The target is a STAS/SEC14 domain-containing protein from Maribacter, possibly one domain of the full protein: MPVELTPRLQKDHLKIVLTGQRTLGQEGQEGIRIWTEITRLCEASNMNQILVRSKIEGRIPPSSMFEVAEAIDKLSFGKDFKIAGVGSNQIEYANLTFFENCASRLNYKIKLFLSESEALKWLLKKSH

The starting binder is a 121-residue nanobody (VHH): QVQLVESGGGSVQAGGSLRLSCAASGVTFSDYAMGWFRQAPGKQREFVAAIRRGGSGTYYADSVKGRFTITRDNAKNTMYLQMDSLKPEDTAVYYCNAFILPPGEPLEEYWGQGTQVTVSS

The two are predicted to dock like this:
């Protein structure tokens, strides 16, 4: 199953569940497609607080992760957005950790968590 | 029944301009976010531009930024894509897209049939 995105609009955030298997050799393109779609959904729902629970299987090469982070920056994504990520397996948690480091250099408010409850506490807390 | 109908496609020389229109029926147009996608032969469909349901925000793919302008006229249930400084790599079928994500509901999404844009050297 290729990577699929399931959105649900909640009262105070947009919940995104990612599932499926990364396609070998297309991991960067898949990532860009997913984040372009998240941007569209945020704009359509007027949401700037996003919870992403990732259950994706498979590794993503570091060069592809950098490509995804750069594409997000070019889409103007995240300047007003706050993103909490939850990895559902060890490989995806490692992928998200690397992505968090790349995205933090672009001044996005992104943080990775092991549990959804902790992610929501951080996500819905007002800045400072 | 929801329908999106694109128009305004055609052939132009590089450096030329075209204006695409997307007329919507069967929906309350102002409730929907709108956008344009394109697909060249043998390639995946790619994002071009999007506009918020109230018209207050736009965003563009990097490859078209500064050359393309998306607008909407909610009174006419129509969205537009002004394409200036066209290049041969802009050649594609252009698709109109509308969607809404109601609270607690699945994504509701609609596509037009597409309109051909051909840019020759």
């Amino acid at each position: 199953m290729p990577v699929e995105l399931t959105p649900r609009l909640q009262k105070d955030h947009l919940k995104i569940v990612l599932t499926g298997q990364r396609t070998l050799g297309q991991e960067g393109q898949e990532g860009i497609r997913i984040w372009t779609e998240i941007t569209r959904l945020c704009e359509a729902s007027n949401m700037n607080q996003i919870l992403v629970r990732s259950k994706i299987e498979g590794r993503i090469p570091p060069s592809s992760m950098f490509e995804v982070a750069e594409a997000i920056d070019k889409l103007s994504f995240g300047k007003d957005f706050k993103i909490a990520g939850v990895g559902s397996n060890q490989i995806e948690y490692a992928n998200l950790t690397f992505f968090e480091n790349c995205a933090s250099r672009l001044n996005y408010k992104i943080k990775l968590f092991l549990s959804e409850s902790e992610a929501l506490k951080w996500l819905l807390k007002k800045s400072h | 029944q929801v329908q999106l109908v694109e128009s305004g496609g055609g052939s132009v020389q590089a450096g030329g301009s075209l204006r695409l229109s997307c007329a919507a029926s069967g929906v309350t147009f102002s409730d929907y976010a709108m956008g344009w996608f394109r697909q060249a032969p043998g390639k995946q469909r790619e994002f071009v531009a999007a506009i918020r349901r109230g018209g207050s925000g736009t965003y563009y793919a990097d490859s078209v930024k500064g050359r393309f302008t998306i607008t909407r006229d909610n009174a006419k249930n129509t969205m537009y894509l002004q394409m200036d400084s066209l290049k041969p790599e802009d050649t594609a079928v252009y698709y109109c897209n509308a969607f809404i994500l109601p609270p607690g509901e699945p994504l509701e999404e609609y596509w037009g049939q597409g309109t051909q844009v051909t840019v020759s050297s």

The site on the target comprises a helical face running from Thr36 to Ser45, Lys74 and Leu75 on another helix, and a strand from Pro7 to Leu9 that leads into a loop at Gln10 and Lys11. In the starting design, the binder's Phe37, Phe47, Tyr59, Asn97, Phe99 and Glu109 surround the target's Arg40. Binder Arg52 pairs with target Glu43, and the CDR3 loop lies along the strand.

Residues are numbered sequentially along each chain, not by an antibody scheme. All structures and binding outcomes here are computational predictions, and none has been measured.

The first substitution, F99Y, adds a hydroxyl to a CDR3 ring that rests on target Arg40, Leu41 and Ala44. Versus the starting design, it is predicted to bind worse. The variant has no reliable modelled pose, so its contacts cannot explain the loss, and the starting design is retained.

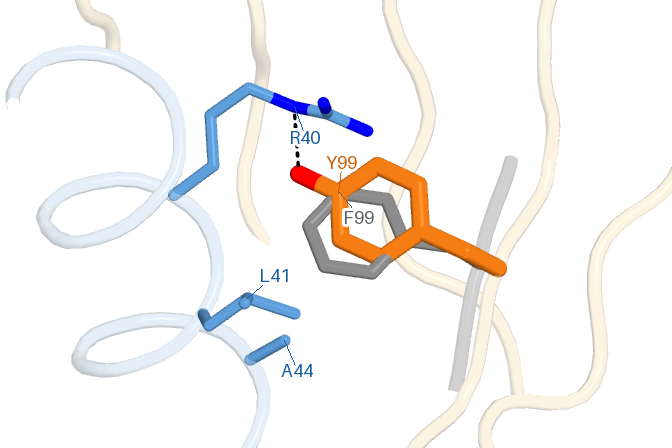
F99Y is shown beside target Arg40, Leu41 and Ala44, with the old side chain in gray, the new one in orange and target residues in blue. The close-ups each come from a single predicted structure, whose polar contacts are dashed; the text counts only contacts that most of the models share.

The next variant combines G54F, F99V and P103S. Binder Gly54, in CDR2, has no consistent target contact, Phe99 lies on the helix, and Pro103 touches target Leu9. The variant behaves as a compromised binder in the prediction. Its placement on the target is uncertain. Smaller side chains at 99 and 103 may give up nonpolar contact, but the individual effects cannot be separated.

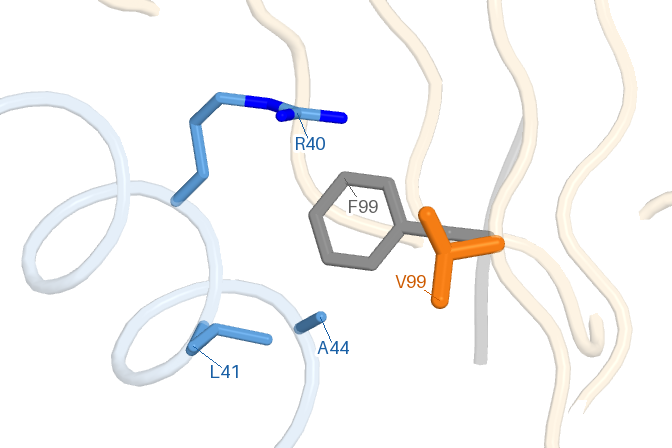
F99V is shown with target Arg40, Leu41 and Ala44, with the variant superimposed on the earlier design's pose.

F99T, L101K and G104I together alter the ring on the helix, a leucine against target Pro7 and Leu9, and a glycine whose backbone hydrogen-bonds to that of Leu9. The predicted verdict is reduced binding. Again no dependable pose emerges. Placing polar or charged groups on nonpolar patches is a plausible cost, although no single substitution can be blamed.

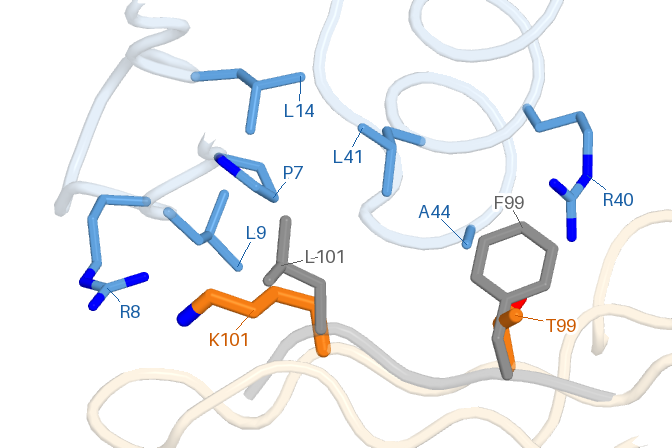
L101K and F99T are overlaid on the earlier design's pose, near target Pro7, Leu9, Arg40, Leu41 and Ala44.

P103L replaces the CDR3 proline that touches target Leu9. Versus the starting design, it is predicted to bind far better, and it becomes the best design so far. Leu103 keeps the Leu9 contact and extends to target Gln10 and Lys11. Elsewhere, binder Tyr59 reaches Leu75, while binder Arg52 gains contact with Ala44 and loses its salt bridge to Glu43. The longer, more flexible side chain probably covers the end of the strand more fully, and removing proline may also let the loop settle differently.

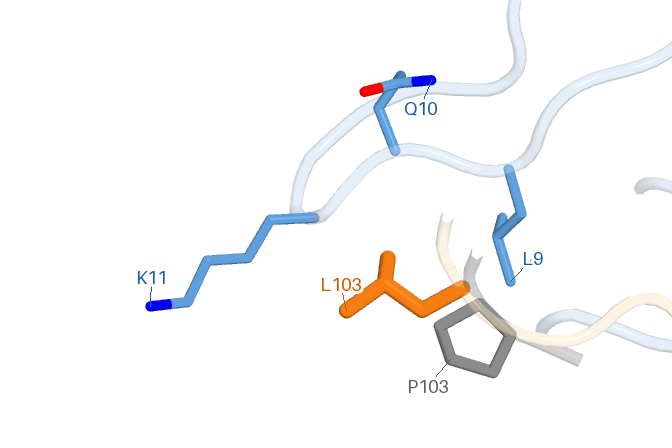
P103L is shown with target Leu9, Gln10 and Lys11.

L103F puts an aromatic ring in place of the leucine spanning target Leu9, Gln10 and Lys11. This variant is modelled as a weaker binder than the best design so far, and Leu103 stays. Phe103 touches Gln10 and Lys11 but leaves Leu9, and the return of the salt bridge from binder Arg52 to Glu43 does not compensate. The flat ring seems to fit against Leu9 less well than a branched aliphatic chain.

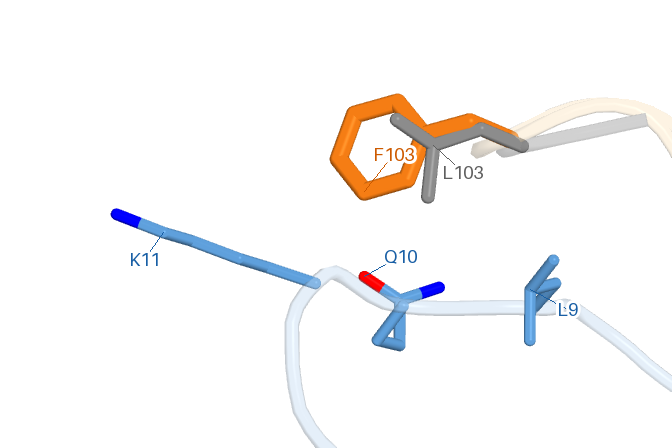
L103F is shown with target Leu9, Gln10 and Lys11.

Y59F removes the hydroxyl from a CDR2 tyrosine that now lies against target Thr39 and Leu75. The computed verdict is improved binding, and the substitution is carried forward. Phe59 keeps those contacts and adds Arg40 and Glu43. Binder Arg52 trades its packing on Glu43 and Ala44 for a salt bridge with Glu43. Without a hydroxyl to accommodate, the ring may sit more closely against the helix.

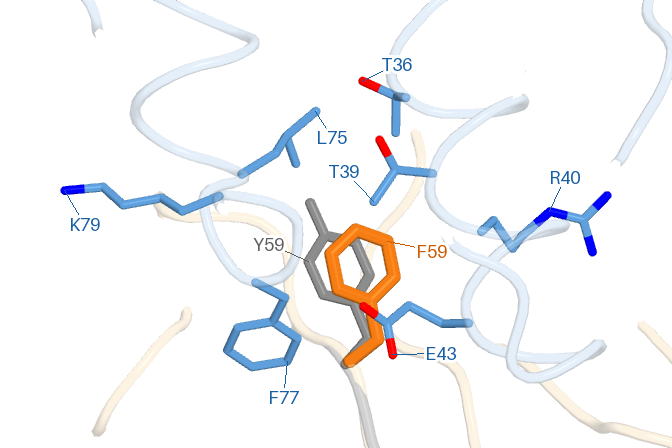
Y59F is shown among target residues including Thr39, Arg40, Glu43 and Leu75.

G104I, now on its own, adds a side chain where the binder's backbone hydrogen-bonds to target Leu9. Versus the best design so far, it is predicted to bind worse, and glycine is kept. The hydrogen bond persists and no new contact appears, so the contacts do not account for the result. One possibility is that a side chain branched close to the backbone strains this part of the loop.

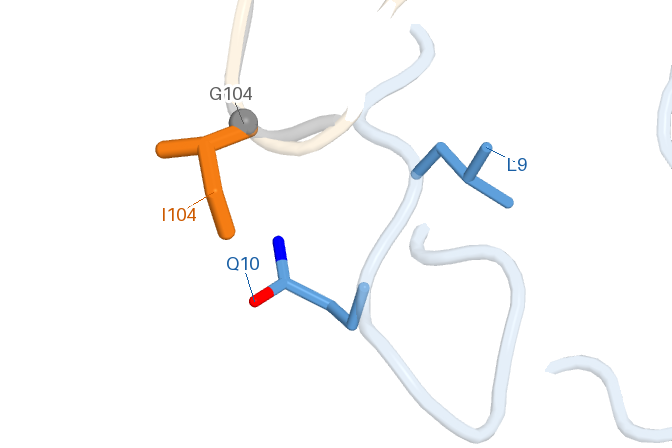
G104I is shown with target Leu9 and Gln10.

L107V shortens a CDR3 leucine that only grazes target Pro7, Glu37 and Leu41. The variant behaves as a severely compromised binder in the prediction and is dropped. Val107 retains just a faint contact with Pro7. In addition, binder Phe99 loses Leu41 and binder Leu101 loses Pro7. Despite its light contacts, Leu107 appears to support a nonpolar cluster joining the target's strand and helix.

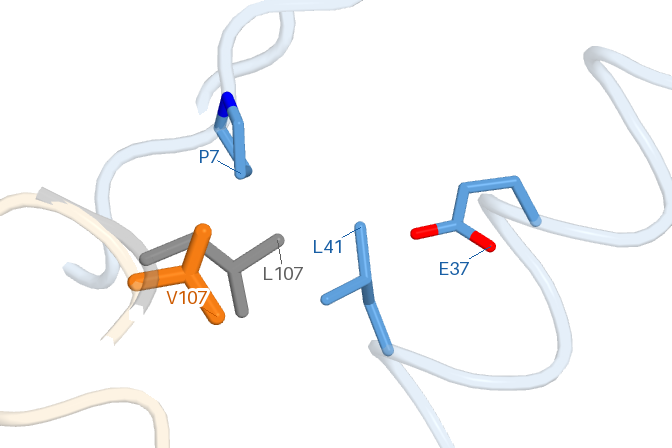
L107V is shown with target Pro7, Glu37 and Leu41.

F59P replaces the ring that covers target Thr39, Arg40, Glu43 and Leu75. The predicted verdict is reduced binding, so Phe59 remains. Pro59 only brushes Leu75 and Phe77, and the salt bridge from binder Glu109 to Arg40 disappears. Proline is probably too short to fill this space, and its constrained backbone may disturb the binder locally.

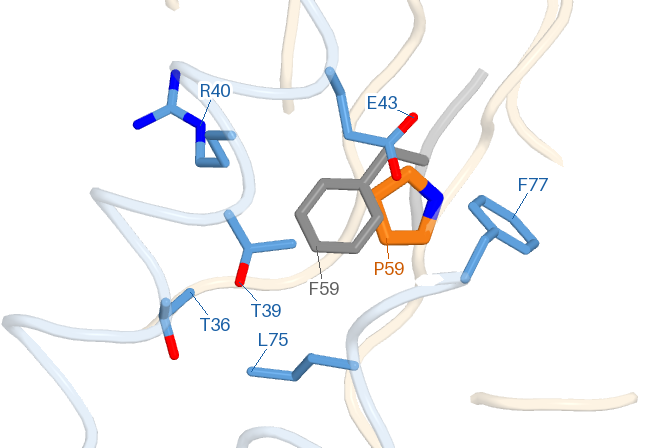
F59P is shown among target residues including Thr39, Arg40, Glu43, Leu75 and Phe77.

A50M, F59L and F99Y are then made together. Binder Ala50, in CDR2, hardly reaches target Arg40, Phe59 spans Thr39, Arg40, Glu43 and Leu75, and Phe99 rests on Arg40, Leu41 and Ala44. Versus the best design so far, the combination is predicted to bind better, and all three substitutions are carried forward.

Met50 lies against Glu43 and Ala44, while Leu59 keeps Thr39 and Leu75. Tyr99 preserves the ring's contacts and adds a hydrogen bond to the backbone of Arg40. Methionine may fill space that alanine leaves open, but the gain belongs to the set. Since F99Y alone was unfavorable in the starting design, its effect may depend on the surrounding residues.

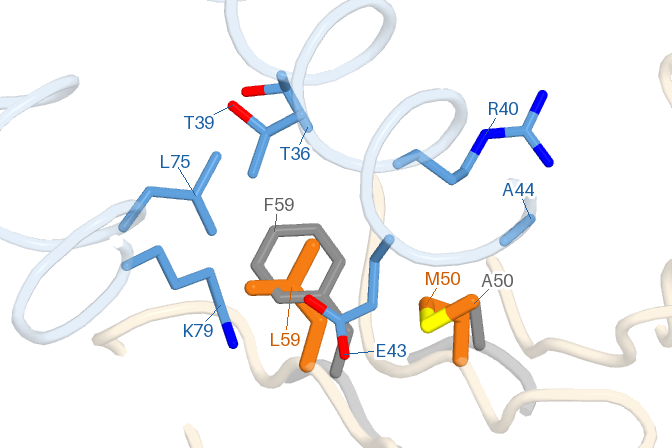
F59L and A50M are shown among target residues including Thr39, Arg40, Glu43, Ala44 and Leu75.

L59Y restores the original tyrosine where leucine contacts target Thr39 and Leu75. The variant is modelled as a much weaker binder, and Leu59 is retained. Tyr59 keeps both contacts and hydrogen-bonds to the backbone of Leu75. However, binder Asp62 and Lys65 lose their contacts with target Lys74, and binder Arg52 loses Asn46. The longer, polar-tipped side chain may shift this edge of the interface, costing more than the new bond provides.

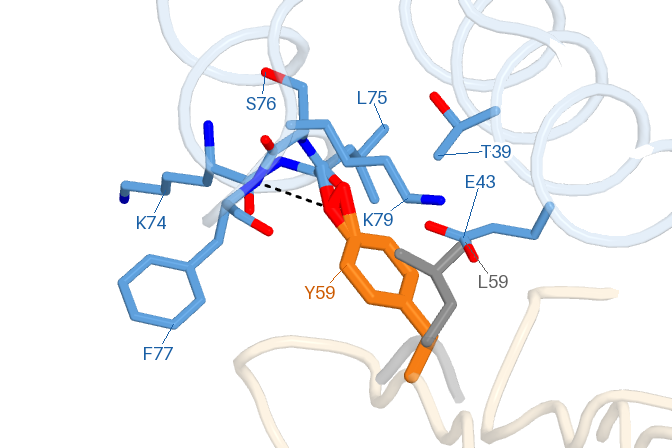
L59Y is shown among target residues including Thr39, Lys74 and Leu75.

L107K introduces a positive charge at a leucine that now sits against target Leu41. The computed verdict is sharply reduced binding, and the leucine stays. Lys107 touches Pro7 and forms a salt bridge with Glu37, but it gives up Leu41 and approaches the like-charged Arg40. Together with the valine result, this suggests that the position needs a nonpolar side chain long enough to reach Leu41.

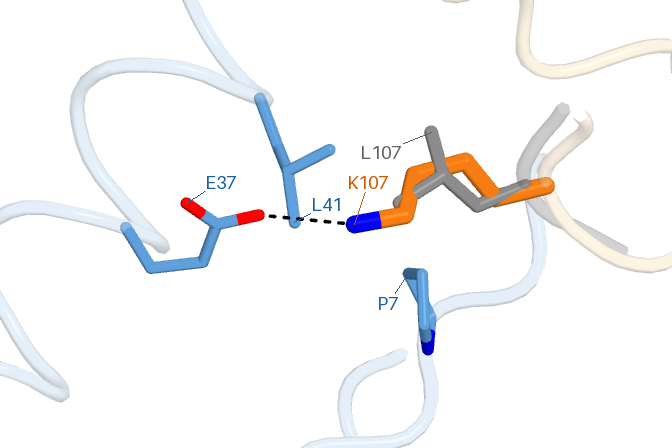
L107K is shown with target Pro7, Glu37 and Leu41.

E109V removes a CDR3 carboxylate that forms a salt bridge with target Arg40 but also lies near the like-charged Glu37. Versus the best design so far, it is predicted to bind far worse and is not kept. Val109 makes no consistent target contact. Binder Tyr99 gains a hydrogen bond to Arg40, but binder Arg52 and Asp62 lose Asn46 and Lys74, respectively. The attraction to Arg40 evidently outweighs any repulsion from Glu37.

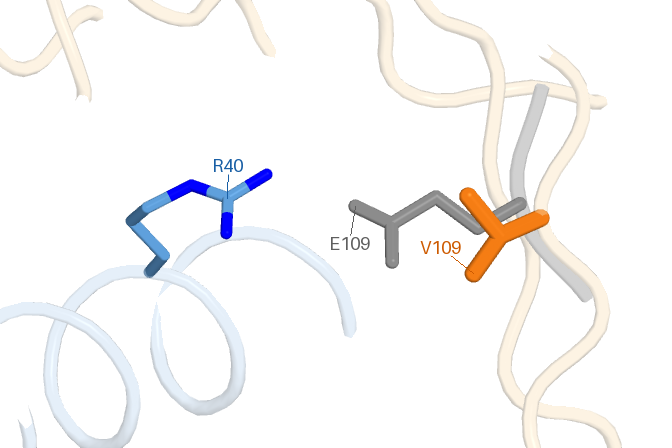
E109V is shown with target Arg40.

G104H places a histidine at the glycine whose backbone pairs with target Leu9. In the prediction, the variant behaves as a binder roughly equivalent to the best design so far, which is left unchanged. His104 keeps the backbone bond and both touches and hydrogen-bonds to Gln10, without a clear net gain. The position can therefore accept a side chain, and the earlier loss with isoleucine may reflect shape or polarity more than size.

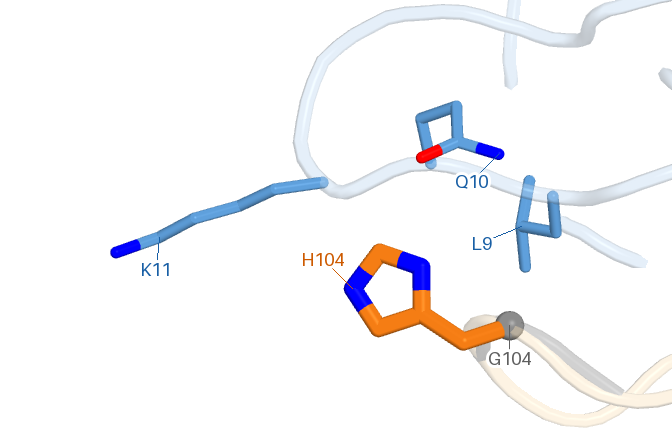
G104H is shown with target Leu9, Gln10 and Lys11.

M50A, Y99F and L103D together change the methionine on target Glu43 and Ala44, the tyrosine on Arg40, Leu41 and Ala44, and the leucine on Leu9 and Gln10. The predicted verdict is greatly reduced binding. No reliable pose is obtained. Ala50 and Phe99 were compatible with a defined pose in earlier designs, which casts suspicion on the charge of Asp103 beside Leu9, but this variant does not isolate it.

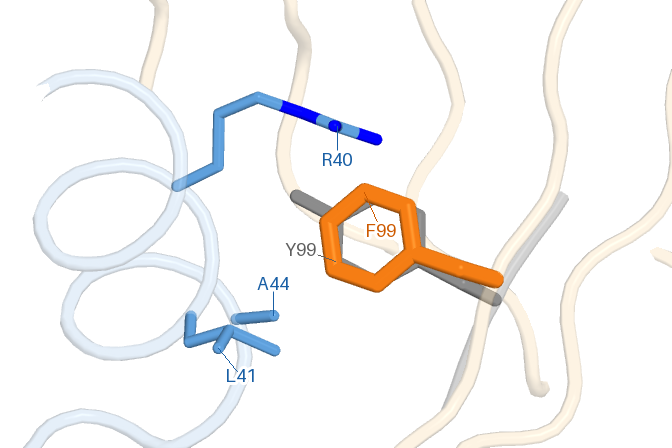
Y99F is shown with target Arg40, Leu41 and Ala44.

The best design overall carries A50M, Y59L, F99Y and P103L relative to the start. It is predicted to bind far better than the starting design, with a confidently modelled interface. Its sequence is: QVQLVESGGGSVQAGGSLRLSCAASGVTFSDYAMGWFRQAPGKQREFVAMIRRGGSGTLYADSVKGRFTITRDNAKNTMYLQMDSLKPEDTAVYYCNAYILPLGEPLEEYWGQGTQVTVSS

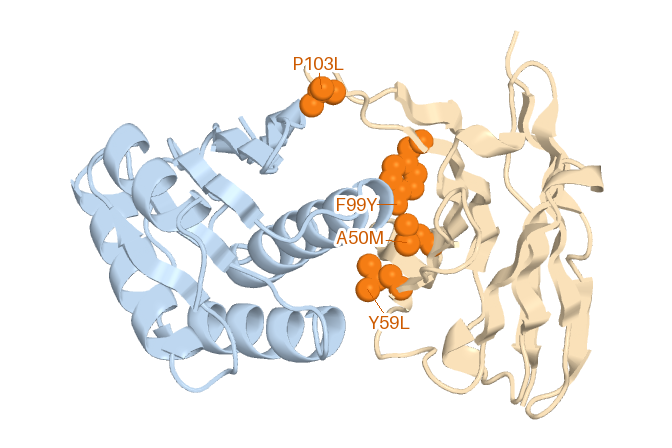
The whole final complex is shown with the target in pale blue, the binder in pale orange and the side chains that differ from the start as orange spheres.

On the target's main helix, the predictions favor a binder that encloses Arg40 with aromatic rings at 37, 47 and 99, a hydrogen bond from Asn97 and an acidic side chain at 109. Met50 and Arg52 cover the region around Glu43 and Ala44, although Met50 and Tyr99 are supported only as part of a combination. Position 59 favors a sizeable nonpolar side chain, leucine or phenylalanine, against target Thr39 and Leu75, with binder Asp62 and Lys65 still able to reach Lys74.

Along the target's strand, the predictions favor leucines at 101, 103 and 107 to cover Pro7, Leu9 and nearby Leu41, with glycine or histidine at 104 pairing with the backbone of Leu9. They disfavor tyrosine or proline at 59, phenylalanine or proline at 103, isoleucine at 104, a shorter or positively charged residue at 107, and loss of the acid at 109. A new hydrogen bond or salt bridge does not improve predicted binding here when it comes at the expense of the surrounding contacts.